The binder covers a patch of bacterial ferredoxin where a helix bearing D63, E66, E67 and D70 lies beside a loop containing L75, S76 and L77. The surface thus mixes negative charge with hydrophobic side chains.

Target sequence: MPKITLLKDDKEYILDAEIGENILEIALANDIEIQHNCGGVCACSTCHIHVLDGMENLSELTDEEEEQLDEAWDLSLDSRLSCQCVVSGDAKVKVIN

Starting minibinder, 88 residues: DNYKNVSFKEAMRMVERLRKKGQSNKQLARFLNSFLLAHAKGPIAPEYFLDKNGRIRKRERKFSKEEIEKGRREFKRLLKRAKKILRQ

Predicted starting complex, target first:
Amino acid sequence: MPKITLLKDDKEYILDAEIGENILEIALANDIEIQHNCGGVCACSTCHIHVLDGMENLSELTDEEEEQLDEAWDLSLDSRLSCQCVVSGDAKVKVIN
Amino acid sequence: DNYKNVSFKEAMRMVERLRKKGQSNKQLARFLNSFLLAHAKGPIAPEYFLDKNGRIRKRERKFSKEEIEKGRREFKRLLKRAKKILRQ
Repeated sequence: MPKITLLKDDKEYILDAEIGENILEIALANDIEIQHNCGGVCACSTCHIHVLDGMENLSELTDEEEEQLDEAWDLSLDSRLSCQCVVSGDAKVKVIN
Repeated sequence: DNYKNVSFKEAMRMVERLRKKGQSNKQLARFLNSFLLAHAKGPIAPEYFLDKNGRIRKRERKFSKEEIEKGRREFKRLLKRAKKILRQ
């Protein structure tokens, strides 16, 4: 069972996840808010996260996700959209918005 | 293919600029490693990694064809991302 470490507002949450869930779904299921103005369909950048560890355990980034990240604030080399990060193992992420 | 024309000197200049924009040593190593795999001429190539103190170090390693291909795709994407970061 994957363990997702999620950092938000200087707090650390360690969440149990199922393989095949995305980071947005996991956070919301645990009552942790991540902005998702488009409803998690890769049409905005508000579900922006930084992946601090375990990028290899998240689904590959697509051109569509990269295009949406063009509008992200505080963009970094490890930036992803949480709704597009399907989990296959442990990861550590930081909520940006 | 613009990514194939990036020289090592240019890649290192981008690394220094990305560092000034707050990118971590881990992400800088990731960028450099993807560059090196994208320009690899054989299965043995340098790899940058973080030592226990978080400093970027270098070693020689053998890469599979799959790792090299993934590194090429990674560099193409990371180069585009880096240009966006440096534009901000």

All structures and outcomes here are computed predictions, untested by experiment. Every mutation is in the binder, and each trial builds on the current lead, the best design so far.

What follows from Q23T, R81H and K84R, when Q23 rests on the target loop and R81 and K84 form salt bridges with target E66? The result is a large predicted loss. The variant cannot be placed reliably, perhaps because threonine and histidine fall short of the old partners.

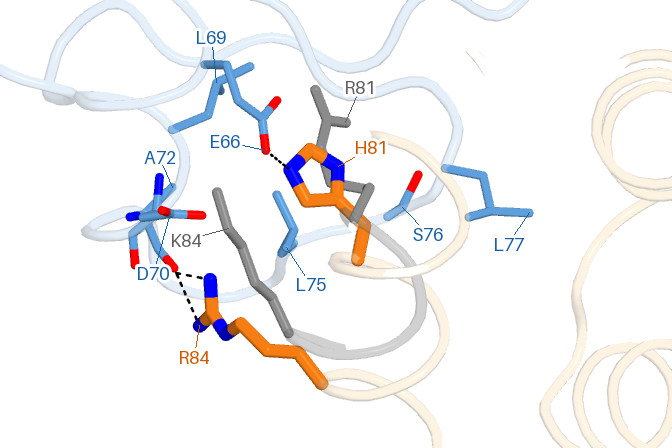
R81H and K84R near target E66, D70 and L77, with old side chains gray, new ones orange and target residues blue. The close-ups each come from a single predicted structure, whose polar contacts are dashed; the text counts only contacts that most of the models share.

R30, R81 and I85 all contact target L77, while R77 pairs with target E66. How do R30L, R77D, R81N and I85N fare? Predicted affinity is far lower, and no dependable binding arrangement emerges. Removing three arginines and adding an acid probably suits this acidic surface poorly.

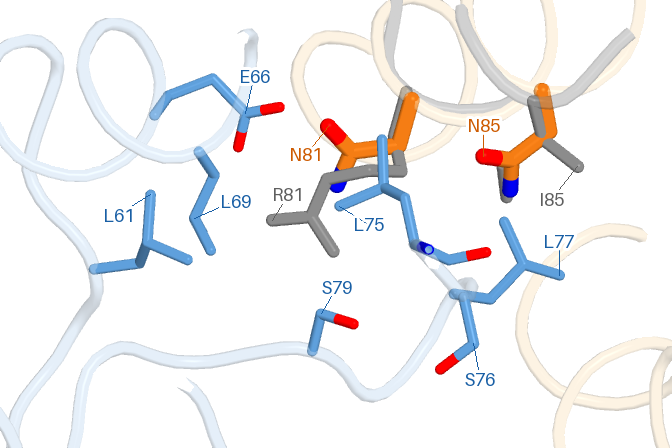
R81N and I85N overlaid on the earlier pose, near target E66, L75 and L77.

What about K26Q and L28A, where K26 bonds to target D53 and the L52 backbone, and L28 grazes target L77? Computed binding goes down. Q26 only brushes its partners and A28 has no lasting contact. The lost salt bridge is a plausible cause, though neither mutation is tested alone.

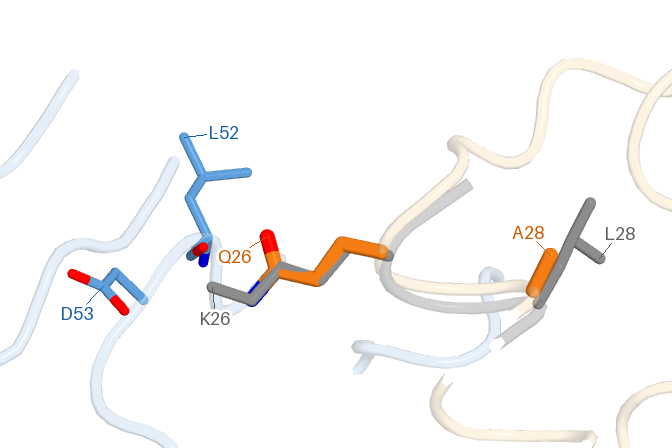
K26Q and L28A with target L52 and D53.

Q27 lies against target L77 and D78, and F31 skims that leucine. What do Q27N and F31L do? They bring a predicted gain and are carried forward. N27 hydrogen-bonds to target D78, L31 keeps the light touch, and binder Q23 gains a hydrogen bond to target S76. The smaller pair may let the target loop settle more snugly.

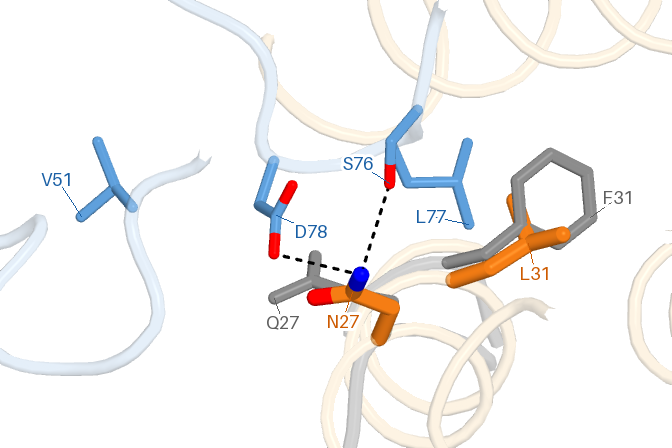
Q27N and F31L beside target S76, L77 and D78.

Do L36S and K41I matter, given that neither original residue keeps contact with the target? Predicted affinity is essentially unchanged, so the current lead stays. The replacements also sit clear of the interface, which probably explains the tolerance.

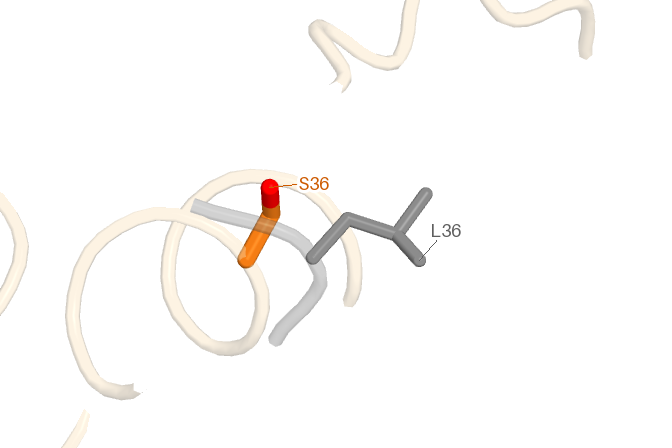
L36S, with no target residue near enough to draw.

K26 pairs with target D53, R30 bonds to the target L77 backbone, and I85 covers the target loop. What comes of K26N, R30P and I85V? This is expected to be a much weaker binder, and its placement is uncertain. Proline may disrupt the binder's second helix, compounding the loss of two positive charges.

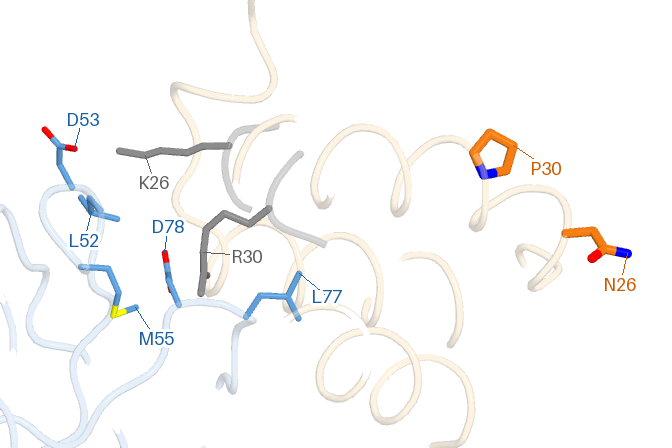
K26N and R30P overlaid on the earlier pose, near target D53, M55 and L77.

How do K9E, L78A and A82S perform, when K9 has no stable target contact, L78 leans on target L77, and A82 just reaches it? Computed binding goes up, and all three join the current lead. A78 gives up its contact, S82 stays marginal and E9 has none. Elsewhere, binder R30 trades its backbone bond for contact with target M55, and binder K70 and R77 engage target E60. A small repositioning may be responsible.

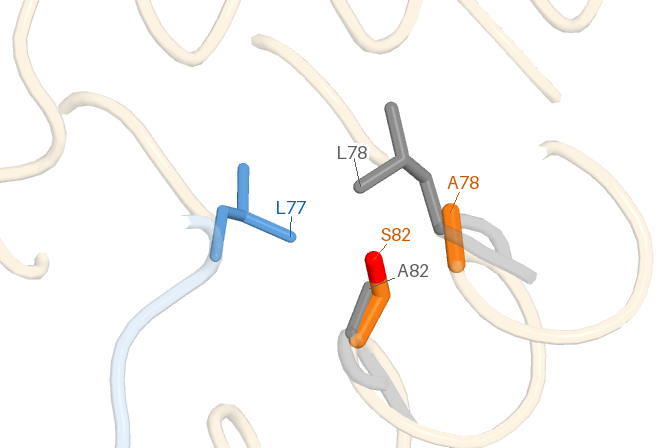
A82S and L78A beside target L77.

R13, L36 and R57 have no steady target partner, whereas K80 forms a salt bridge with target D70. What is the effect of R13E, L36S, R57E and K80I? Predicted affinity is higher, and all four are kept. I80 now rests against target E66, as does binder R81, while binder K84 gains a salt bridge and backbone bond there. Closer packing around that glutamate may outweigh the lost bridge, although the distant mutations could contribute.

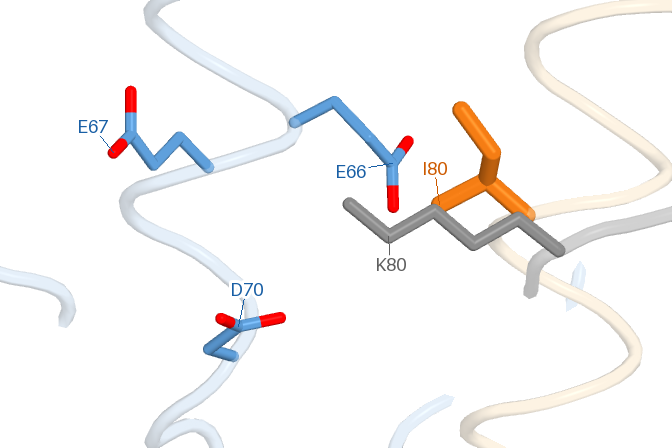
K80I with target E66, E67 and D70.

What happens with K26L, L31A and K70E, when K26 holds target L52 and D53, and L31 and K70 lightly touch target L77 and E60, respectively? Computed binding drops sharply. L26 merely grazes target L52, A31 stays marginal and E70 loses contact. Binder R73 and R77 also lose their bridges to target E60, suggesting that charge pairing suffers at two sites.

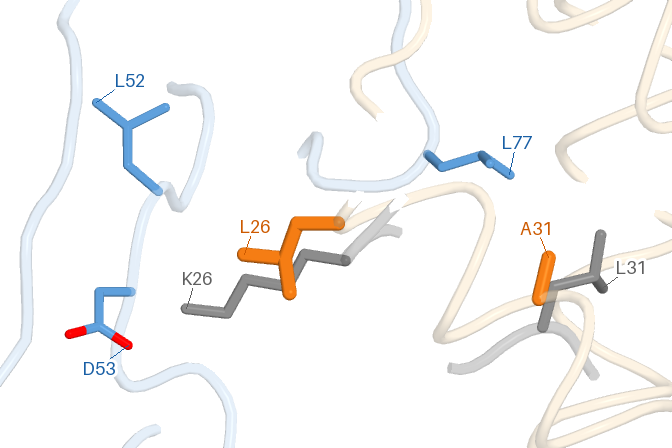
K26L and L31A with target L52, D53 and L77.

R30 lies on target M55, R77 bridges target E60 and D63, and I85 sits on the target loop. Where do R30Q, R77K and I85S lead? To a large predicted loss, with no trustworthy placement. Lysine keeps the charge but has fewer hydrogen-bonding options, and serine removes hydrophobic bulk; either could matter, as could losing R30.

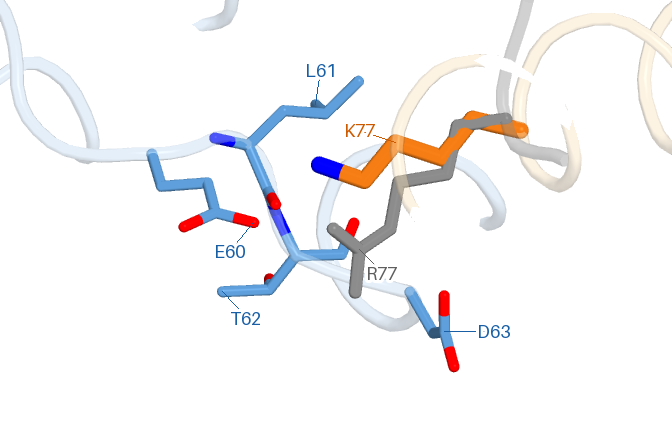
R77K overlaid on the earlier pose, near target E60, L61, T62 and D63.

What of E9K, N27Q, R72M and S82A, where N27 bonds to target D78, S82 brushes target L77, and the others lack stable contacts? The variant is expected to be a weaker binder. Q27 keeps the bond to target D78, so that bond alone is unlikely to explain the earlier predicted gain. Binder Q23 loses its hydrogen bond to target S76, which may matter more.

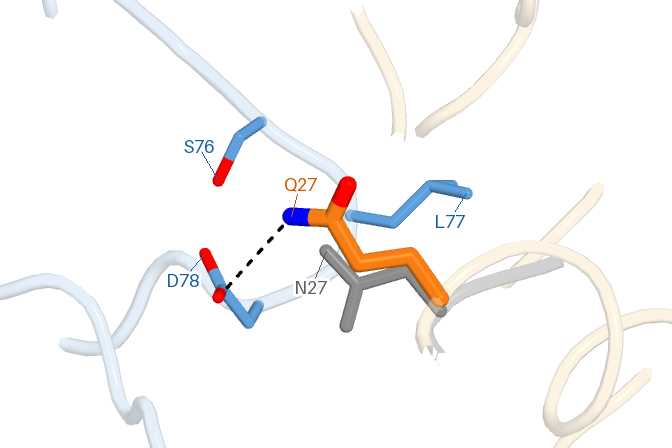
N27Q beside target S76, L77 and D78.

Q23 bonds to the target loop, L28 skims it, R73 pairs with target E60, and K84 bridges target E66 and D70. How does the design respond to Q23R, L28F, R73Y and K84E? Predicted affinity is much lower, and the binder finds no reliable position. Glutamate facing two acids is a likely liability, and the bulkier residues may crowd the loop.

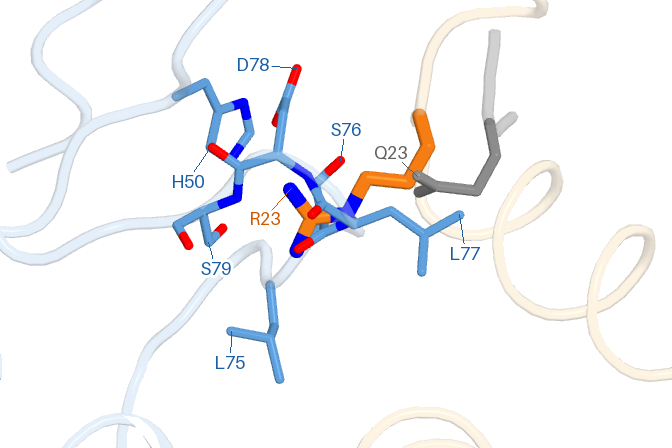
Q23R overlaid on the earlier pose, near target S76, L77 and D78.

What do N27W and R30M bring, with N27 against target L77 and D78 and R30 against target M55? The predicted loss is large. W27 keeps the old contacts and also reaches target M55, while M30 makes none that last. Contacts alone hardly explain so big a drop, though losing a positive charge may contribute.

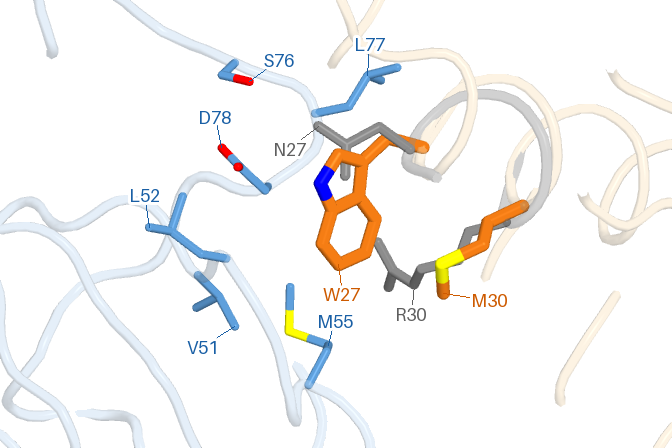
N27W and R30M with target M55, L77 and D78.

K26 pairs with target D53, N27 bonds to target D78, and R81 links target E66 to the target backbone at S76 and S79. How do K26H, N27M and R81H compare? Computed binding goes down steeply. H26 disengages, M27 packs without a hydrogen bond, and H81 reaches only target E66. Histidine, shorter and mostly neutral, seems unable to span helix and loop.

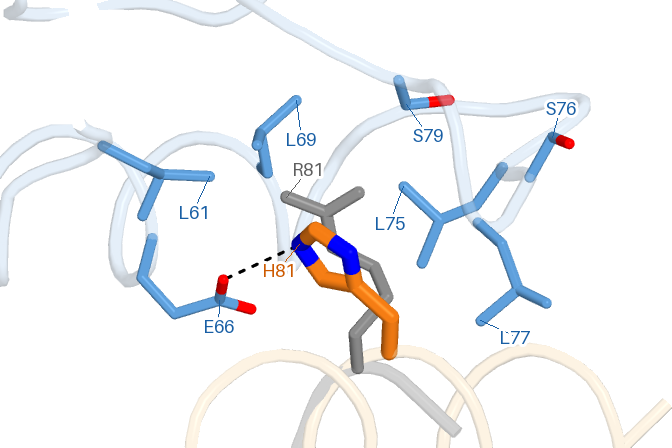
R81H among target E66, S76, L77 and S79.

What results from Q23K, N27I, R30Q and R81M, when Q23, N27 and R81 all hydrogen-bond to the target loop and R30 meets target M55? A far weaker binder is expected. K23 bonds to the target L75 backbone, I27 touches only target L77, and Q30 loses contact. M81 nestles among target L61, L69 and L77, but hydrophobic packing apparently cannot replace the polar network.

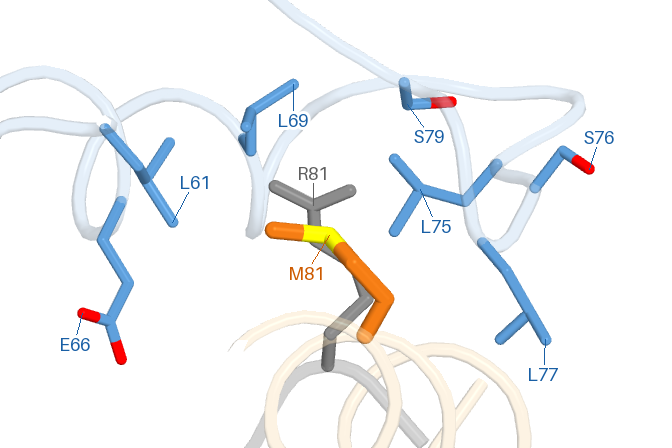
R81M among target L61, E66, L69 and L77.

With K26 holding target L52 and D53, and L28 grazing target L77, what do K26A and L28R change? Predicted affinity is far lower. Neither new residue keeps a target contact, and binder N27, R30 and R77 each lose an interaction. A nearby positive charge seems no substitute for the well-placed lysine.

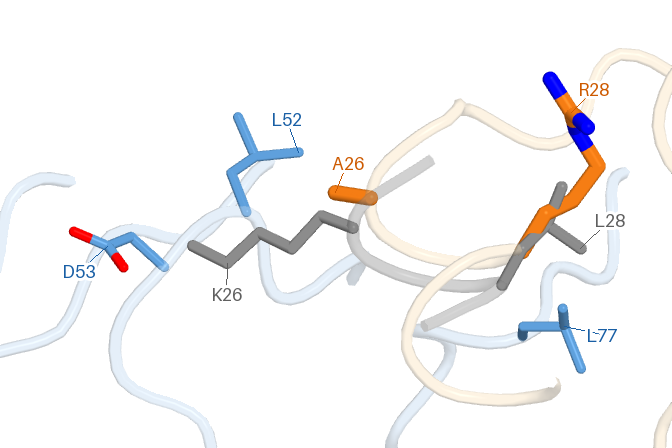
K26A and L28R with target L52, D53 and L77.

The best design comes from the eighth trial and carries K9E, R13E, Q27N, F31L, L36S, R57E, L78A, K80I and A82S. It is expected to be a much stronger binder than the start, and its interface is modelled with confidence.

Final sequence: DNYKNVSFEEAMEMVERLRKKGQSNKNLARLLNSFSLAHAKGPIAPEYFLDKNGRIEKRERKFSKEEIEKGRREFKRALIRSKKILRQ

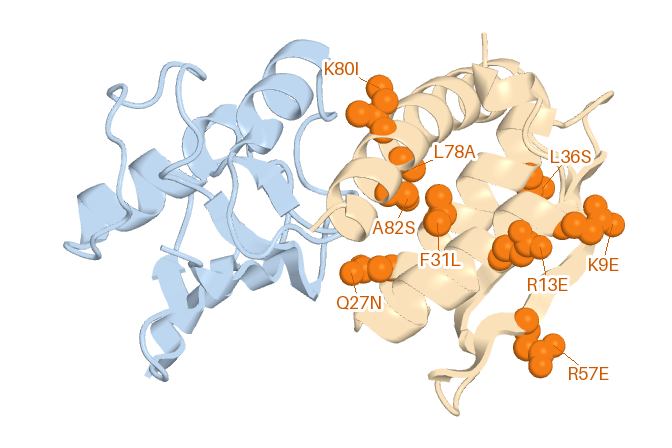
The final complex, with the target pale blue, the binder pale orange and side chains that differ from the start as orange spheres.

Against this target, the predictions favor long, positive binder side chains facing the acids: K26 at target D53, R73 and R77 at target E60, R81 at target E66, and K84 at target E66 and D70. Along the target loop, they favor the amides Q23 and N27 for hydrogen bonds and I85 for hydrophobic cover, with R30 on target M55 and I80 against target E66. They disfavor shortening or neutralizing the paired residues just named, placing acids opposite acids, crowding the loop and putting proline in a contact helix. Because the mutations come in groups, each single-position preference remains an inference.